The target was an EF-hand domain-containing protein from Mesangiospermae.

Target sequence: MDILTDEQIIEFQEAFCLFDKDGDGCITLEELGTVIKSLGQDPSEEELQEMIREVDSDGNGTIEFGEFLNLMARKVKETNIEEELKEAFKVFDKDQNGFISATELLQLRNVMINLGEKLTDEEVDQMIREADLDGDGQVNYEEFVRMMMAV

Starting minibinder: SPPRREALEAFAALAELAEEFGFERIARLARNSARAVAEADEPEDVVIYRFVFRLLFEYFAKHEVRDPEVRRRLEEAANLVMERMLELYRELRQ

The two are predicted to dock like this:
């Protein structure tokens, strides 16, 4: 609630109400994707299924406005953070190719030792491999952001 | 500065929680990171410390913390650290 402006809340409420057929404050899970699209977003099927799992914890097949608002507040927060992290990623990606270079990774090893104390080389390599989702020995922007936003 | 103080308080809270549960590497990570952040003057250093802190925390939590409820509580404390460090980054950029 605190991260949403009054204007955003009104916009979300108006979109939600278009699909709340009987005015009971609920929409169906099938309608969730349509509501989100009416707000100008285009989630993938995977993103939509994650949203459904997140919201439908009790399995009742409906979504109250409060639940929808909490979902949207989180998405807005994630978007704002992603924008700021995009600027921060430039600290690492000097050639602007979307990857953190081997040189920057070596600098991270020194910081990792200082913050984590007596790490073995194998432990450091394993931590980097676990962050490197596509296994190419580099950390791309998507992997960096996911790791910085993992909750 | 309030963002720096709040970040240091969040690190201290994580360290105390980790010590309570007996996870010494997580507690040391929190204390070492707090020391680094206390002296950080550049926004770039905060970004680096924030990234490395998260990397190490996830590794230690994944490999050492077996109780899901304890892991959840430690992750909540770590997330607060992450938010406070982002706020410090914002301050230092200005």
């Amino acid at each position: 609630m605190d991260i949403l402006t009054d204007e955003q809340i009104i916009e979300f409420q108006e979109a939600f109400c278009l699909f709340d057929k009987d005015g009971d404050g609920c929409i169906t899970l099938e309608e969730l994707g349509t509501v989100i699209k009416s707000l100008g977003q285009d989630p993938s099927e995977e993103e939509l299924q994650e949203m459904i799992r997140e919201v439908d914890s009790d399995g009742n097949g409906t979504i109250e406005f409060g639940e929808f608002l909490n979902l949207m507040a989180r998405k807005v927060k994630e978007t704002n953070i992603e924008e700021e992290l995009k600027e921060a990623f430039k600290v690492f990606d000097k050639d602007q190719n979307g990857f953190i270079s081997a040189t920057e990774l070596l600098q991270l090893r020194n910081v990792m030792i200082n913050l984590g104390e007596k790490l073995t080389d194998e432990e450091v390599d394993q931590m980097i491999r676990e962050a490197d989702l596509d296994g190419d020995g580099q950390v791309n922007y998507e992997e960096f952001v996911r790791m910085m936003m993992a909750v | 500065s309030p963002p720096r103080r709040e970040a240091l308080e969040a690190f201290a809270a994580l360290a105390e929680l980790a010590e309570e549960f007996g996870f010494e590497r997580i507690a040391r990570l929190a204390r070492n990171s707090a020391r680094a952040v206390a002296e950080a003057d550049e926004p770039e250093d905060v970004v680096i410390y924030r990234f490395v802190f998260r990397l190490l925390f996830e590794y230690f939590a994944k490999h050492e913390v077996r109780d899901p409820e304890v892991r959840r509580r430690l992750e909540e404390a770590a997330n607060l650290v992450m938010e406070r460090m982002l706020e410090l980054y914002r301050e230092l950029r200005q």

Every structure and outcome here was computed, and none was confirmed by experiment.

The first variant, L56I in the binder's third helix, came out ahead of the starting design in the prediction. The leucine had rested against the target's M112, L115 and M127, and the isoleucine kept the two methionines while giving up L115. The contacts alone did not explain the gain, though a side chain that branches closer to the backbone may have fitted better between the flexible methionines. L56I became the incumbent.

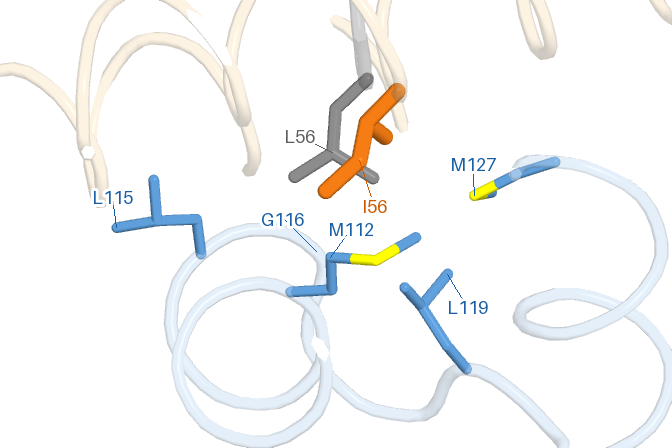
L56I beside the target's M112, L115 and M127, with the old side chain in gray, the new one in orange and target residues in blue. Here and below, any dashes link polar atoms that lie close in one sampled model; the text goes by what most predictions agree on, which may be fewer bonds.

V47S, in the same helix, fell behind the incumbent in the prediction. The valine had lain against the target's A88 and F92, whereas the serine made a hydrogen bond to the backbone of A88 and no longer reached the aromatic ring. The binder's R50 also lost its hold on the target's M148. A small polar group was probably a poor exchange for nonpolar surface in this spot, and the valine stayed.

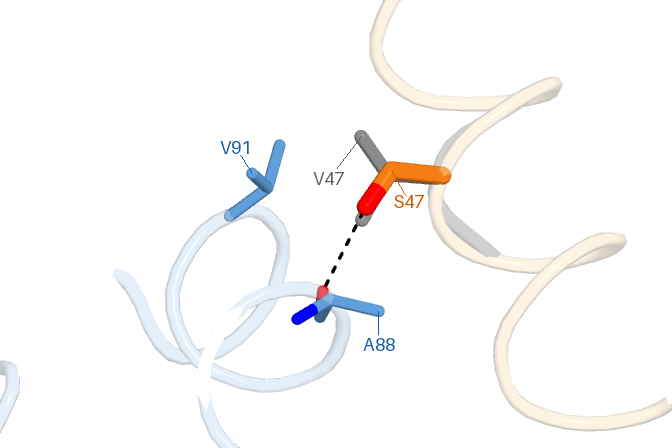
V47S near the target's A88 and V91, with the old binder laid onto the new pose.

With K62R, the prediction stayed about level. The lysine, also on the third helix, had only grazed the target's E130, and the arginine formed a salt bridge with it. Charge pairs at the edge of an interface compete with water and often add little, which may have been the case here. The substitution was not kept.

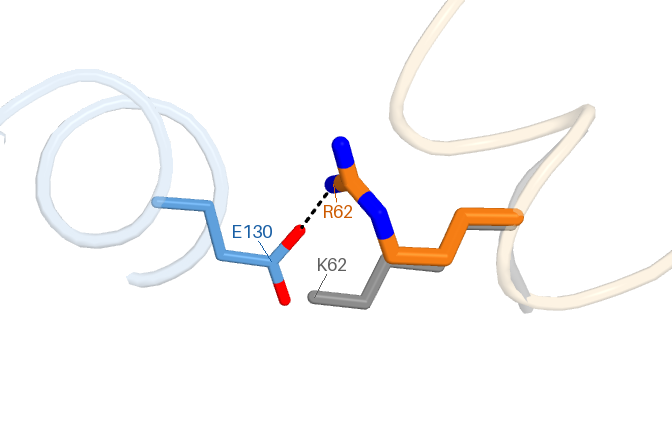
K62R and the target's E130.

H63R, one position along, likewise finished about even with the incumbent. The histidine had touched the target's E130 and hydrogen-bonded to it. The arginine replaced this with a salt bridge, while the binder's Y59 lost contact with the same glutamate. One polar interaction seemed to serve as well as the other, and the histidine remained.

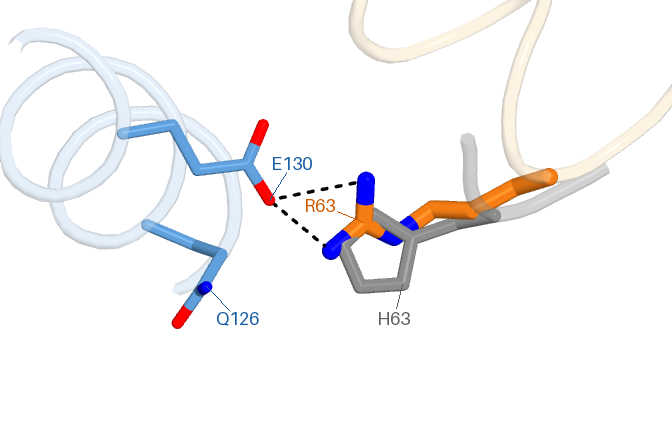
H63R with the target's Q126 and E130.

In the binder's second helix, R28S made no real difference to the prediction. The arginine had formed a salt bridge with E117 in a target loop, and the short serine only brushed that residue and L115. The binder's N32 lost its hydrogen bond to E117 as well, while I56 picked up the target's L119. The polar links to this loop therefore looked dispensable, but removing them offered no advantage, so the incumbent stood.

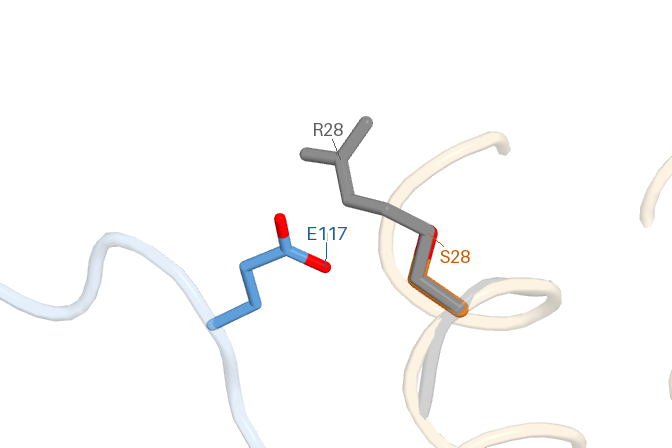
R28S and the target's E117.

F51A came out far behind in the prediction. From the middle of the third helix, the phenylalanine had reached into a hydrophobic pocket lined by the target's F92, L108, F144, M147 and M148. Alanine made only glancing contact with M148, and the binder's V47 lost its contact with F92 too. The likely cause was the space left by the missing ring, which suggested that F51 anchored the interface. It was retained.

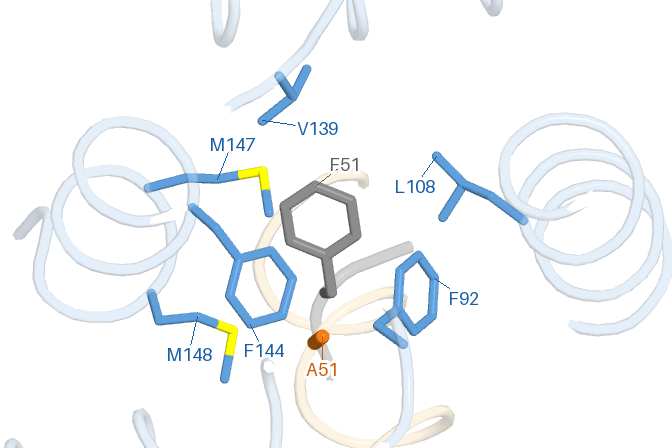
F51A among the target's F92, L108, F144, M147 and M148.

The prediction put A36L, in the second helix, behind the incumbent. The alanine had scarcely reached the target's L115, and the leucine packed against it, while the salt bridge from the binder's R28 to the target's E117 disappeared. Since R28S had given up that bridge without penalty, the contacts did not readily explain the setback. The larger side chain may have crowded its surroundings, and it was dropped.

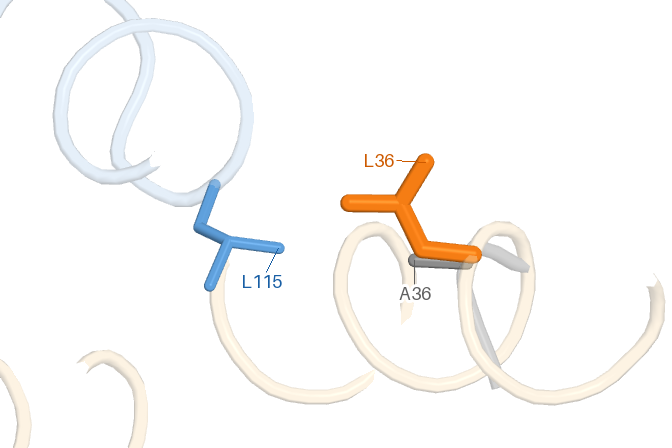
A36L next to the target's L115.

V47A also trailed in the prediction. Where the valine had nestled against the target's A88 and F92, the alanine made only faint contact with A88 and M148. Serine and alanine had now both fallen short at this position, so the hydroxyl of serine could not be the whole explanation. Both lacked the branched nonpolar bulk that apparently let valine reach F92, and V47 was kept again.

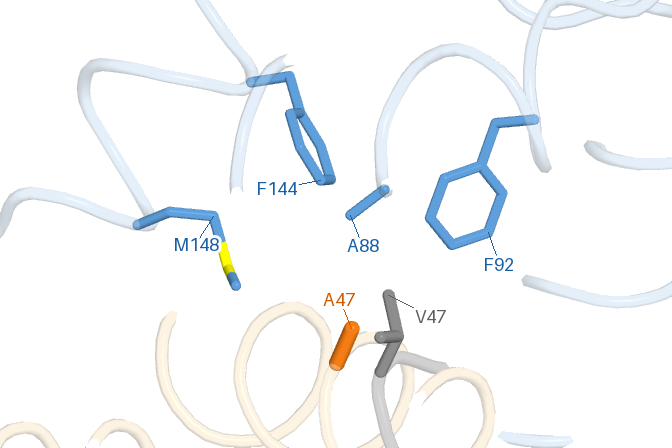
V47A with the target's A88, F92 and M148.

E58P, in the third helix, moved ahead of the incumbent in the prediction. The glutamate had leaned on the target's M147, whereas the proline only skimmed V151 at the end of the target chain. One turn away, the binder's R54 gained a hydrogen bond to the backbone of the target's A150 and packed against A150 and V151. The binder's Y59 and H63 meanwhile lost interactions with E130 on the target.

Proline usually strains a helix, so the benefit may have come from removing a negative charge near an acidic target, or from giving R54 room to settle. The incumbent now carried L56I+E58P.

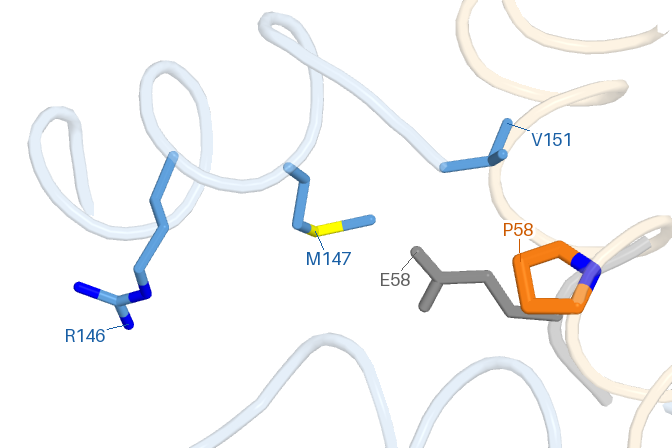
E58P near the target's R146, M147 and V151.

P58A then came out roughly level with this new incumbent. The proline's light touch on the target's V151 gave way to no consistent contact at all, and the binder's H63 recovered its hydrogen bond to the target's E130. Because alanine did about as well, the earlier gain probably owed more to losing the glutamate than to any special property of proline. The proline was carried forward.

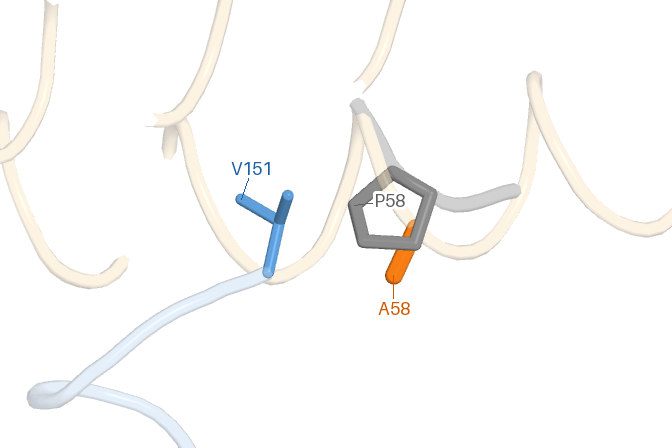
P58A and the target's V151.

R50W, on the third helix beside F51, came out ahead in the prediction. The arginine had lain along the target's M148 and hydrogen-bonded to its backbone. Tryptophan gave up that bond but packed against both M148 and L85, linking two of the target's helices. Elsewhere the binder's V52 reached the target's L108 and its M82 reached V151, and H63 regained its bond to E130, although F51 lost touch with the target's I100.

A broad aromatic ring plausibly covered this nonpolar patch better than a flexible, charged side chain. The incumbent became R50W+L56I+E58P.

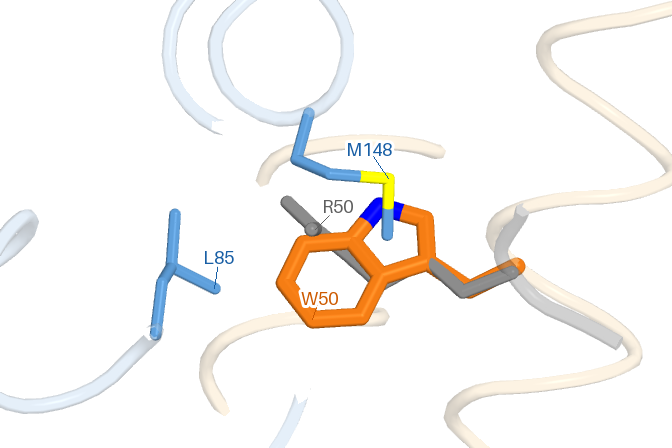
R50W with the target's L85 and M148.

Y59R, further along the same helix, landed far behind in the prediction. The tyrosine had spread across the target's E123, Q126 and M127. The arginine kept Q126 and M127 and added a salt bridge to E130, but it lost E123, and the binder's H63 lost its own bond to E130. In the core, F51 and V52 parted from the target's L105 and L108, respectively.

The flat ring may have helped to seat the whole helix in a way that a charge pair could not. The tyrosine stayed.

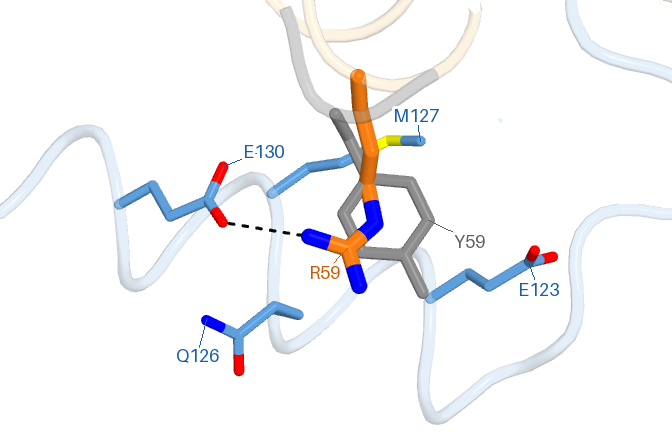
Y59R among the target's E123, Q126, M127 and E130.

In the binder's fourth helix, Y89N left the prediction essentially unchanged. The tyrosine had touched the target's A88 and hydrogen-bonded to its backbone, while the asparagine only just reached E84 and L85. New contacts from the binder's N32 to the target's E117, and from its Y49 to L115, may have compensated. Unlike Y59, this tyrosine seemed to carry little of the interface, but the variant gave no improvement and was set aside.

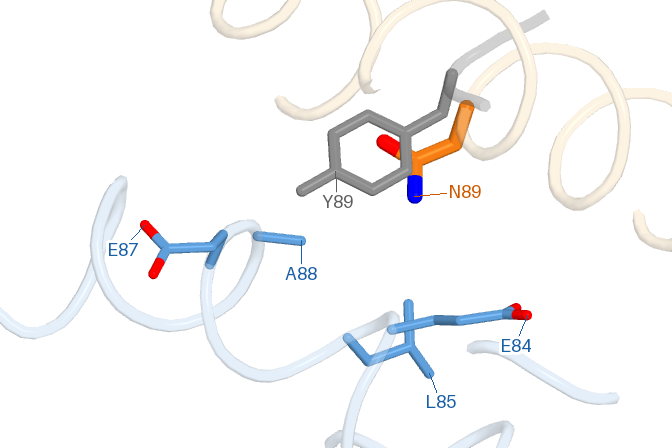
Y89N near the target's E84, L85 and A88.

I48L, back in the third helix, ended up behind the incumbent in the prediction. The isoleucine had fitted against the target's V91, F92 and V111. Leucine kept F92 and V111 but traded V91 for Q107 and L108. The binder's V52 lost L108 and its F51 lost L105, while its L55 gained L108.

The two side chains are the same size, so the difference probably lay in shape, with leucine rearranging an already snug core. The preference ran opposite to that implied by a simple rule of leucine for helices, and I48 was retained.

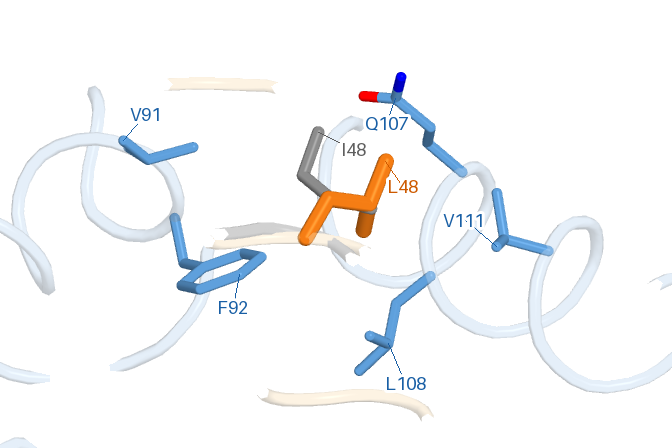
I48L with the target's V91, F92, Q107, L108 and V111.

For R54L, also in the third helix, the prediction came out far behind. The arginine had hydrogen-bonded to the backbones of the target's M147 and A150 and packed against M147, A150 and V151. Leucine could not make those bonds and touched only M147 and M148. The binder shifted its pose, its F57 and E75 lost the target's V151, and its F51 lost L105.

Backbone carbonyls at the end of a helix are natural partners for arginine, so R54 probably pinned the target's C-terminus in place. The substitution was rejected.

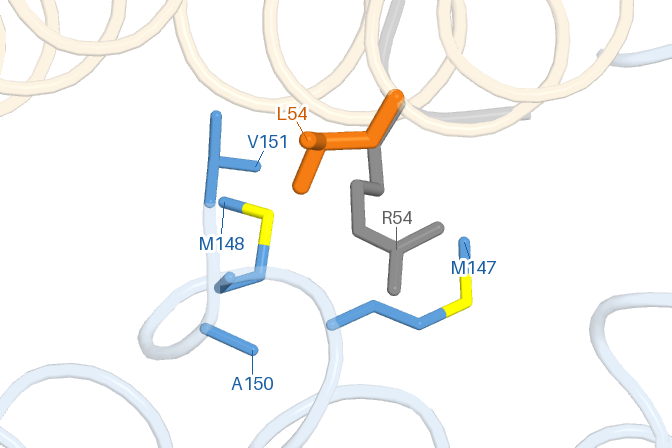
R54L beside the target's M147, M148, A150 and V151.

The best design overall was R50W+L56I+E58P, which came out far ahead of the starting binder in the prediction, with a confidently modelled interface.

Final sequence: SPPRREALEAFAALAELAEEFGFERIARLARNSARAVAEADEPEDVVIYWFVFRLIFPYFAKHEVRDPEVRRRLEEAANLVMERMLELYRELRQ

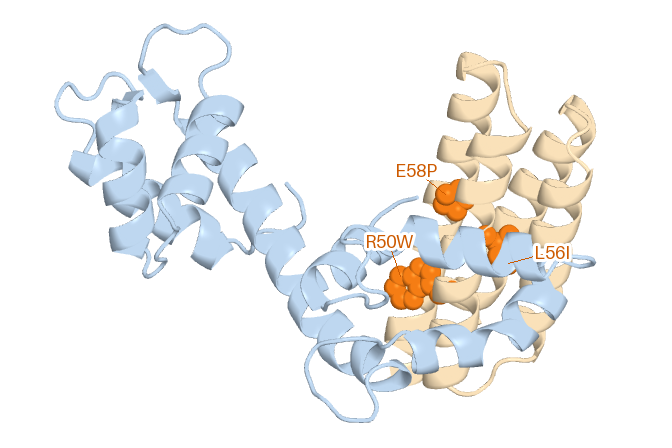
The final complex, with the target in pale blue, the binder in pale orange and the side chains that differ from the start as orange spheres.

The predictions favored a binder whose third helix filled the target's hydrophobic groove with well-fitted side chains. That meant a large aromatic at binder position 51 for the pocket around the target's F92, L108 and F144, and tryptophan at 50 across L85 and M148. It also meant branched nonpolar residues, with valine at 47 and isoleucine at 48 against the target's F92, and isoleucine at 56 against M112 and M127. Beside this core, the predictions favored the binder's R54 for bonding to the target's C-terminal backbone, its Y59 for covering Q126 and M127, and proline or alanine in place of glutamate at 58.

Binder positions 28, 62, 63 and 89 tolerated the substitutions tried, and new salt bridges to the target's E130 brought no predicted gain. The changes to avoid were shrinking the binder's V47 or F51, putting leucine at 36 or 48, and above all giving up the ring of F51, the backbone bonds of R54 or the ring of Y59.